Changes to a minibinder against a beta/gamma crystallin domain protein

The target is a beta/gamma crystallin 'Greek key' domain-containing protein from Clupeocephala.

Target sequence: RIMGKIIFYEDRNFQGRFYETSSDCAELTSFLSRCHSCRVESGCFMVYDRPNYMGNQYFIRRGEYADYMSMMGMSDCIRSCRMIPMYRGSYRMRIYERENFGGQMHECMDDCDSFMDRYRMSNCMSCHVMDGHWLMYEQPHYKGRMMYLRPGEYRNFRDMGYGGTKFMSMRRIMDSYH

Starting binder: MKVVDIEKITLEELLELVAEGEPFIVYRILAGDENGKHDMEIEQVTPGSPNLEYALRELEEIEARRRQ

Computed backbone of the complex, before any changes:
């Protein structure tokens, strides 16, 4: 896999001091007091307008964002981010109807625009991501709140800030070749 | 630079933007509430870039739902 890389700049149009990272960042103000432009050089990033991966979230692909606050209608600067590496390989996860891997289960290797329509499954409240990186959505057809999932076990989604949220669609984060 | 909501354009309009040759921003708003919380997906499309493929795939899914 190839690590994601993002460069944050103090001022618009890639001006001022900058901070570069290829990892998660829980508090960007530890490195820059403000951030008004950024470049995603590789991979993807989930960026947040509050520290600790909270607040509004924005999935951004490779590109140059010279004035992202204006472009995205943001009131506050990016304050935290999660790195999403470029991934080449198989995609595999198990989704479960209830918390703690309970209830109906389905093993998935492809996108699903509706758990109900395709799997007769009302929702997902826990999952095991074996391979790949994924976005899971609160509503069918990739709508509602989204949640980034890397490989691992998720007995519930409360620690990620999704307490009580039920998920109903998902798709793979597909690799972007450069 | 133009910024477009992919839920509000047609395939023809997307291809016209590509034909103009300049980079543009495509976004999709996934959620918002009265407290201003939003989830969005955003990408810069440059002619010939992989992000164009993602935008085209997304728009195909959107148009398929419009036909339902």
């Amino acid at each position: 896999r190839i690590m994601g890389k993002i460069i944050f700049y103090e001022d618009r149009n890639f001006q001022g001091r900058f901070y570069e990272t290829s990892s998660d960042c829980a508090e960007l103000t530890s490195f820059l007091s403000r951030c008004h432009s950024c470049r995603v050089e590789s991979g993807c990033f989930m960026v947040y307008d509050r520290p600790n991966y909270m607040g509004n979230q924005y999935f951004i692909r490779r590109g140059e964002y010279a004035d992202y606050m204006s472009m995205m209608g943001m009131s506050d600067c990016i304050r935290s981010c999660r790195m999403i590496p470029m991934y080449r390989g198989s995609y595999r996860m198990r989704i479960y109807e209830r918390e703690n891997f309970g209830g109906q289960m389905h093993e998935c290797m492809d996108d699903c625009d509706s758990f109900m329509d395709r799997y007769r499954m009302s929702n997902c409240m826990s999952c095991h991501v074996m391979d790949g990186h994924w976005l899971m959505y609160e509503q069918p057809h990739y709508k509602g709140r989204m949640m980034y999932l890397r490989p691992g076990e998720y007995r519930n989604f409360r620690d990620m800030g999704y307490g009580g949220t039920k998920f109903m669609s998902m798709r793979r984060i597909m690799d972007s070749y450069h | 630079m133009k910024v477009v909501d992919i839920e509000k354009i047609t395939l023809e309009e997307l291809l016209e933007l590509v034909a103009e040759g300049e980079p543009f921003i495509v976004y999709r708003i996934l959620a918002g509430d009265e407290n201003g919380k939003h989830d969005m997906e955003i990408e810069q499309v440059t002619p010939g870039s992989p992000n164009l493929e993602y935008a085209l795939r997304e728009l195909e899914e959107i148009e398929a739902r419009r036909r339902q």

All structures and binding outcomes here are computed predictions, not measurements.

Step 1. The changes are p.Ile25Val/p.Glu41Asp/p.Gln44Lys/p.Tyr54Lys. On the binder's strands, Ile25 and Gln44 touch target Tyr65, and Glu41 lies against target Phe59, Tyr137 and Met146. Helical Tyr54 rests on target Arg61. With these changes, predicted affinity drops steeply. The pose shifts: Asp41 pairs with target Arg61 and Arg171, Lys44 has no stable partner, and Lys54 sits near Arg61. Lost packing and charge repulsion may both contribute.

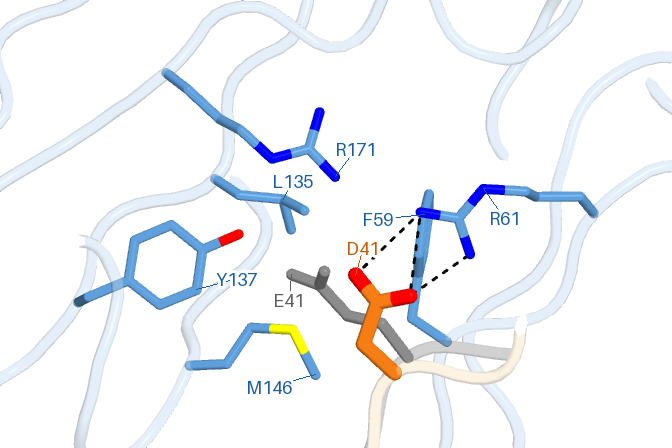
Binder p.Glu41Asp near target Phe59, Arg61, Tyr137 and Arg171, with the old side chain gray, the new one orange and target residues blue. Each close-up shows one of several predicted models, with close polar atoms joined by dashes; the text goes by what most predictions agree on, which may be fewer bonds.

Step 2. In p.Leu30Arg/p.Glu41Arg/p.Gln44Ala/p.Glu61Gln, strand residues Leu30 and Glu41 both start against target Tyr137 and Met146. Gln44 hydrogen-bonds to the target backbone, and helical Glu61 lies near target Asp111. According to the prediction, this variant binds far worse than the incumbent, still the starting design. No reliable pose emerges. Arginines may be unwelcome on a partly hydrophobic patch beside target Arg171.

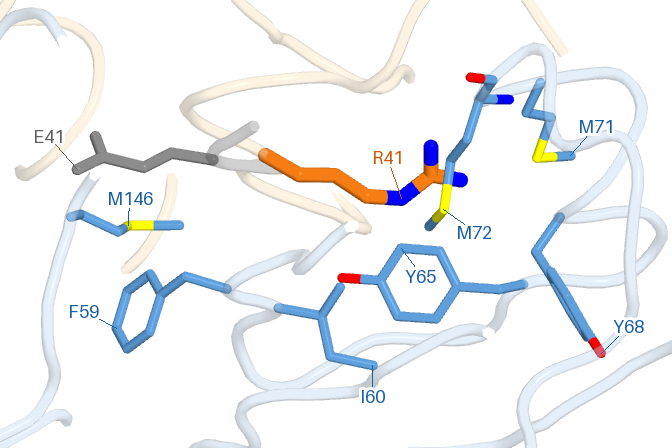
Binder p.Glu41Arg, overlaid on the earlier pose, with target Phe59, Tyr65 and Met146.

Step 3. Next is p.Ile29Ala/p.Glu41Val/p.Glu43Val/p.Glu58Asn. Ile29 bonds through its backbone to target Lys143, Glu41 bonds to target Tyr137, and Glu43 and Glu58 form salt bridges with target Arg61 and Arg171, respectively. The set greatly weakens the modelled interaction. The binder's placement is uncertain, but stripping so much negative charge from beside the target's arginines is a plausible cause.

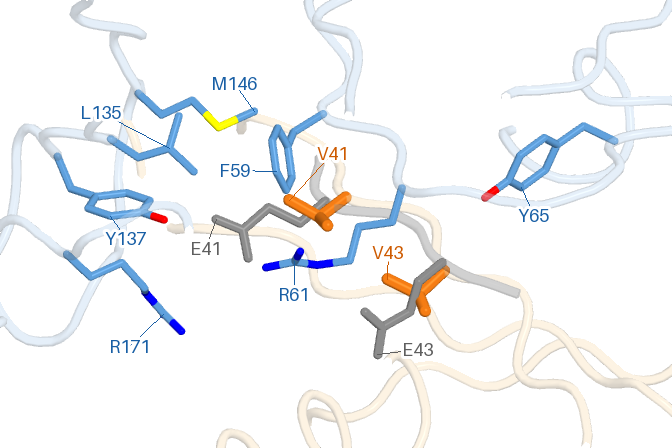
Binder p.Glu41Val/p.Glu43Val, overlaid on the earlier pose, with target Phe59, Arg61, Tyr137 and Arg171.

Step 4. The pair p.His38Arg/p.Glu58Met alters His38, which starts the binder's third strand against target Asn56 and Gln57, and Glu58, the helical partner of target Arg171. Predicted call: binding improves, and this becomes the incumbent. Arg38 keeps the old contacts and reaches the backbone of target Met72 and Gly73. Met58 trades the salt bridge for packing against target Tyr142 and Arg171. Either change could supply the gain.

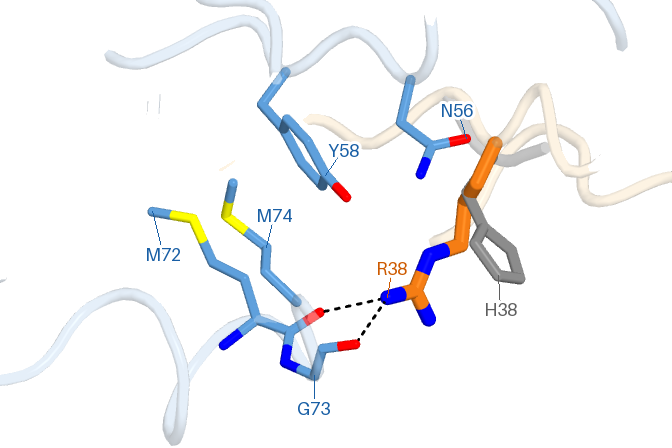
Binder p.His38Arg with target Asn56, Tyr58, Met72 and Gly73.

Step 5. In p.Ala31Leu/p.Arg38Met, strand residue Ala31 starts against target Gly144 and Arg145, while Arg38 touches target Asn56 and bonds to Met72 and Gly73. Predicted affinity is roughly preserved, and the incumbent stays. Leu31 touches what alanine did. Met38 retains the Asn56 packing and strand pairing but loses the bonds to Met72 and Gly73, so those may be dispensable, unless Leu31 compensates.

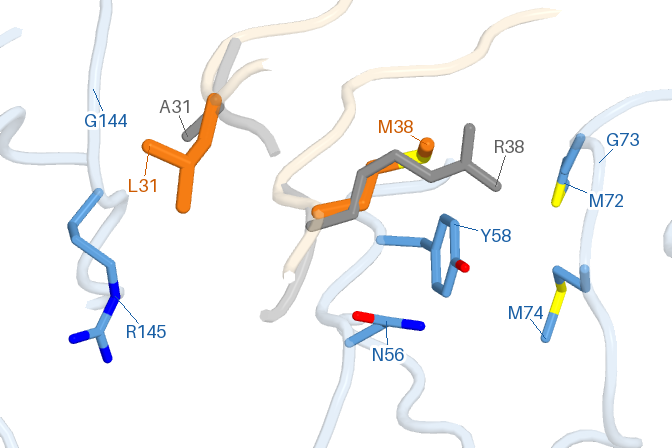
Binder p.Ala31Leu/p.Arg38Met with target Asn56, Met72, Gly144 and Arg145.

Step 6. The changes are p.Leu30Lys/p.Met40Thr. Leu30 lies on target Tyr137 and Met146 and pairs with the Gly144 backbone. Met40, in the third strand, covers target Tyr58 and Met72. The variant is predicted to bind much worse than the incumbent. Lys30 loses Met146 and the Gly144 bond and brings positive charge near target Arg171, while Thr40 no longer reaches Met72. Both sites probably prefer hydrophobic side chains.

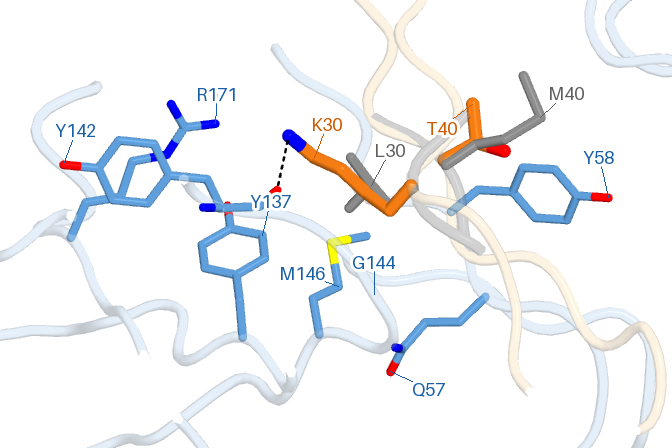
Binder p.Leu30Lys/p.Met40Thr with target Tyr58, Tyr137, Met146 and Arg171.

Step 7. Now comes p.Ala31Met/p.Met40Arg, where Ala31 touches target Gly144 and Arg145, and Met40 touches target Tyr58 and Met72. Together they sharply weaken the computed interaction. Met31 keeps alanine's partners. Arg40 bonds to the Met72 backbone instead of packing against that residue, and binder Arg38 loses its own bond there. Since a larger residue at 31 seemed tolerated in step 5, the charge at 40 is the likelier problem.

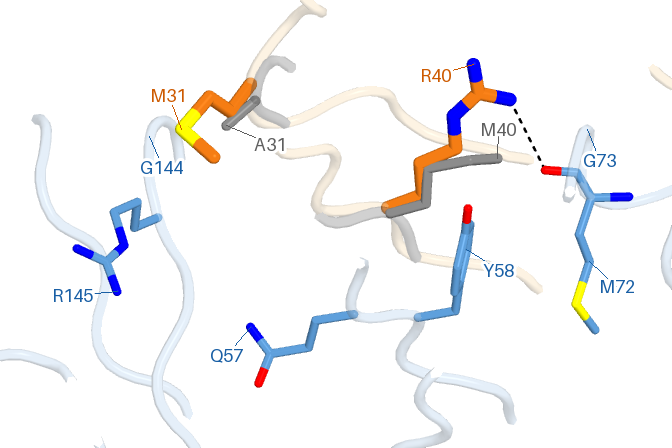
Binder p.Ala31Met/p.Met40Arg with target Tyr58, Met72, Gly144 and Arg145.

Step 8. The pair p.Met40Pro/p.Glu41Ile falls mid-strand, where Met40 pairs with the backbone of target Gln57 and Phe59, and Glu41 bonds to target Tyr137 and Arg171. Predicted call: binding is greatly reduced. No dependable pose is found. Proline has no amide hydrogen to donate and probably breaks the strand pairing, which leaves Ile41 hard to judge.

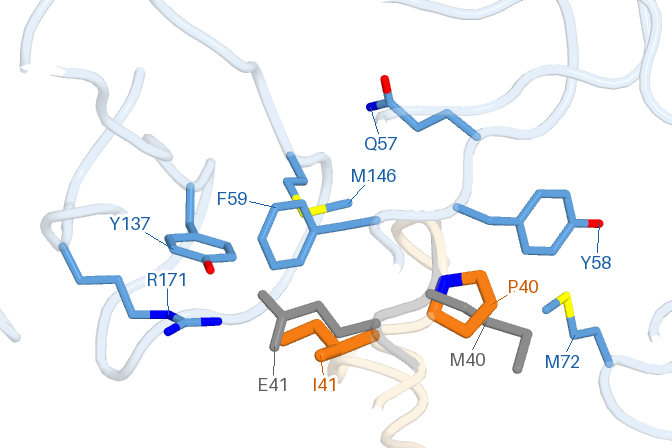
Binder p.Met40Pro/p.Glu41Ile, overlaid on the earlier pose, with target Gln57, Tyr58, Phe59 and Tyr137.

Step 9. In p.Asp33Glu/p.Lys37Arg/p.Pro50Glu/p.Met58Asp, loop residue Asp33 and helical Pro50 start without stable target contacts. Lys37, also in the loop, is near target Arg145, and Met58 rests on target Tyr142 and Arg171. Predicted affinity climbs, giving a new incumbent. Glu33 stays uninvolved, but Arg37 reaches target Gly55 and Tyr162, Glu50 touches target Asp175 and hydrogen-bonds to Ser176, and Asp58 restores a salt bridge to Arg171. The wider interface probably helps, though no single change can be credited.

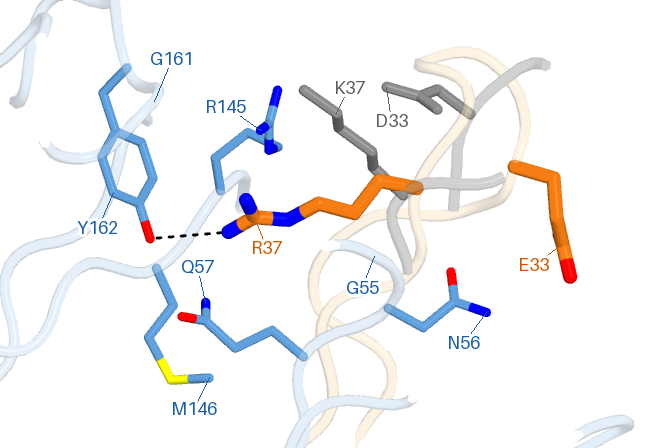
Binder p.Asp33Glu/p.Lys37Arg with target Gly55, Arg145 and Tyr162.

Step 10. The changes are p.Val3Met/p.Ala31Gln/p.Met40Leu/p.Ile42Met, all on strands. Val3 touches target Met71, Ala31 touches Gly144, Met40 touches Tyr58, and Ile42 touches Tyr58, Ile60 and Met72. By the prediction, this variant binds worse than the incumbent. Met3 and Leu40 add Met72, Gln31 keeps Gly144, and Met42 swaps Tyr58 for Tyr65. Binder Gln44 loses its backbone bond to target Tyr65, but the contacts do not clearly explain the decline.

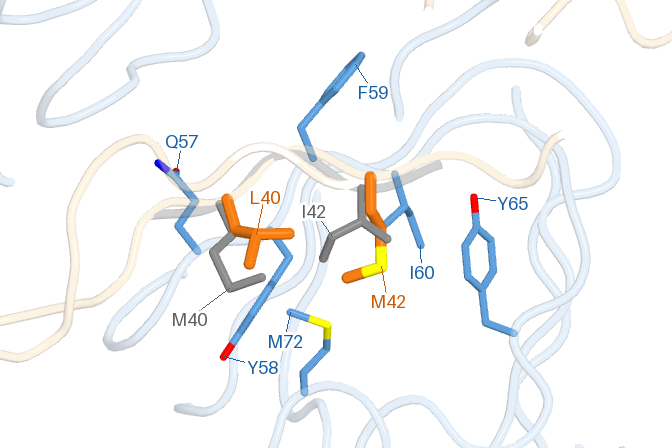
Binder p.Met40Leu/p.Ile42Met with target Tyr58, Ile60, Tyr65 and Met72.

Step 11. Next is p.Ala31Asp/p.Glu41Lys/p.Glu50Tyr/p.Asp58Ser. Ala31 lies on target Gly144, Glu41 on target Phe59, Tyr137 and Met146, Glu50 bonds to target Ser176, and Asp58 pairs with target Arg171. The set severely weakens the predicted interaction. The binder shifts, leaving Asp31 and Ser58 without lasting partners, while Lys41 and Tyr50 only graze target Phe14 and Asn13. Charge reversal at 41 and the lost helix anchors are plausible causes.

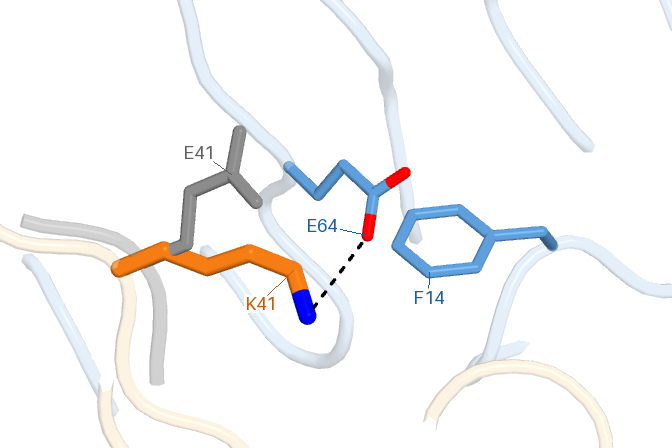
Binder p.Glu41Lys, with the old binder overlaid on the new pose, and target Phe14 and Glu64.

Step 12. In p.Arg37Thr/p.Arg38Gln, Arg37 starts against target Gly55 and Tyr162, and Arg38 against target Asn56 and Tyr58, with bonds to Met72 and Gly73. Predicted call: binding is reduced. Thr37 keeps only Gly55, and Gln38 keeps only its backbone bonds. The cost may come from position 37 or from losing the Asn56 packing that histidine, arginine and methionine all provide at 38.

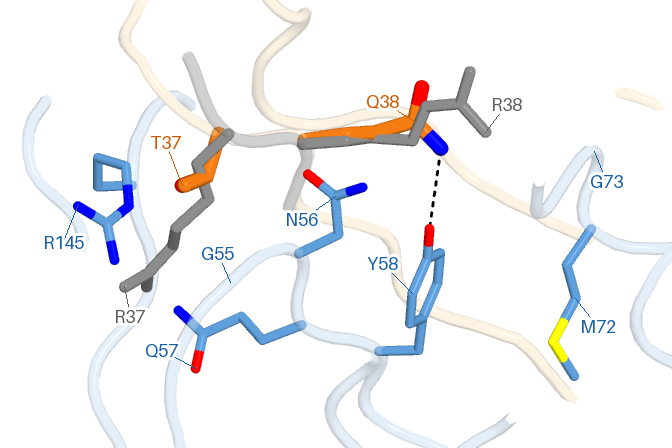
Binder p.Arg37Thr/p.Arg38Gln with target Gly55, Asn56, Tyr58 and Met72.

Step 13. The pair p.Glu41Tyr/p.Glu43Met replaces Glu41, which lies on target Phe59 and Met146 and bonds to Tyr137, and Glu43, the salt-bridge partner of target Arg61. Predicted affinity rises, and the variant becomes the incumbent. Tyr41 packs against Phe59 and Met43 along Arg61, while binder Met40 and Ile42 gain target Met72 and Tyr65, respectively. Nonpolar packing along this strand may outweigh the lost polar bonds, so charge loss alone probably does not explain step 3.

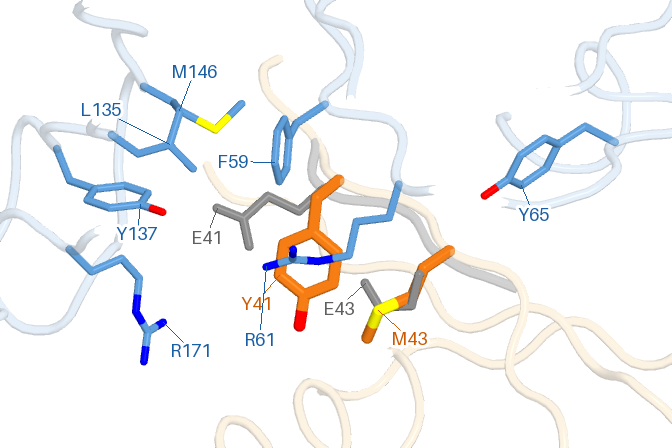
Binder p.Glu41Tyr/p.Glu43Met with target Phe59, Arg61, Tyr137 and Met146.

Step 14. The changes are p.Met43Val/p.Arg57Asp. Met43 rests on target Arg61, and helical Arg57 rests on target Arg171 despite their like charges. The variant is predicted to bind far worse than the incumbent. Val43 still touches Arg61, but Asp57 finds no stable partner, and binder Met40 loses target Met72. Shorter side chains may fill this region poorly, even when the charge looks more suitable.

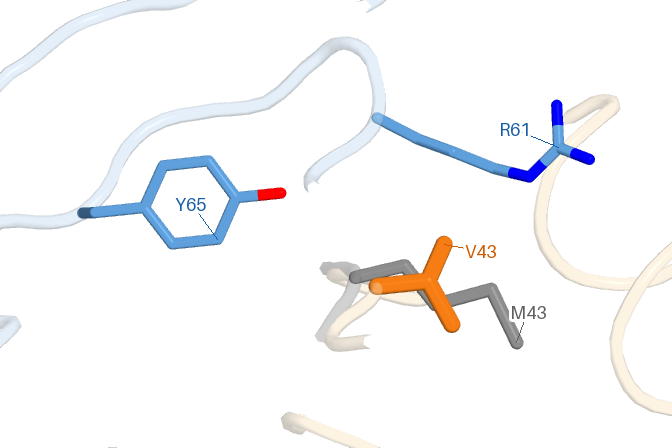
Binder p.Met43Val with target Arg61 and Tyr65.

Step 15. In p.Met43Gln/p.Gln44Asn/p.Tyr54Trp/p.Arg57Trp, Met43 and Tyr54 start on target Arg61, with Tyr54 also bonding to the Asp175 backbone. Gln44 lies on target Gly63 and Glu64, and Arg57 on target Arg171. The set greatly weakens the modelled interaction. Gln43 keeps Arg61, and Asn44 keeps its hydrogen bonds but packs on Tyr65 instead. Both tryptophans touch target Met174, giving up Asp175 and Arg171. Their bulk may unsettle the helix, though the cause is unclear.

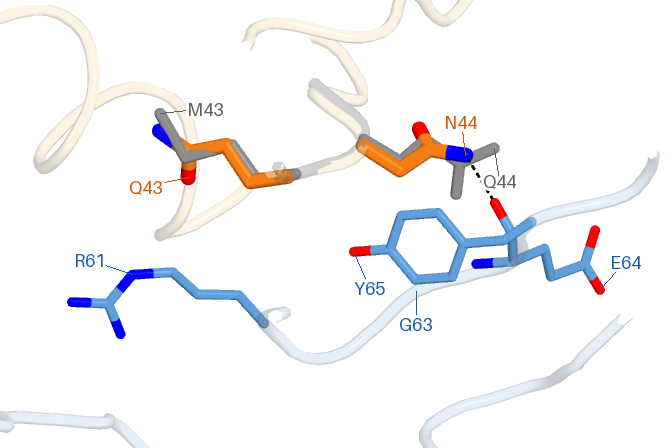
Binder p.Met43Gln/p.Gln44Asn with target Arg61, Gly63, Glu64 and Tyr65.

The best design is that of step 13, which carries forward steps 4 and 9. It has a confidently modelled interface and is predicted to bind far better than the start.

Final binder: MKVVDIEKITLEELLELVAEGEPFIVYRILAGEENGRRDMYIMQVTPGSENLEYALRDLEEIEARRRQ

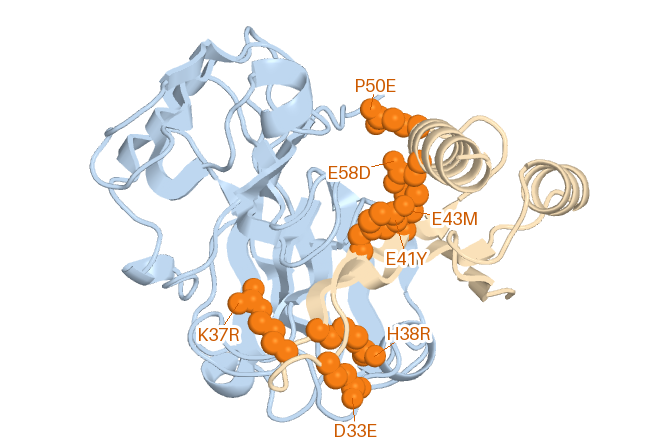
The final complex, with the target pale blue, the binder pale orange and side chains that differ from the start as orange spheres.

The predictions favor a binder whose strand at 38 to 44 pairs with the target backbone from Asn56 to Tyr65. Along it, they favor a long side chain at 38 that packs on target Asn56, Met40 and Ile42 over the hydrophobic patch around target Met72, Tyr41 on target Phe59, Met43 along target Arg61, and Gln44 bonding to target Glu64. On the neighboring strand, binder Leu30 covers target Met146. Arginine is the preferred loop residue at 37, though its partners vary between models. The binder's helix adds Glu50 at target Ser176, Tyr54 on target Arg61, and Arg57, Asp58 and Glu61 around target Arg171.

The predictions disfavor positive charge at binder positions 30, 40 and 41, proline in the pairing strand, short side chains at 41 and 43, and paired tryptophans at 54 and 57. Every step combines changes, so these single-position preferences remain inferences.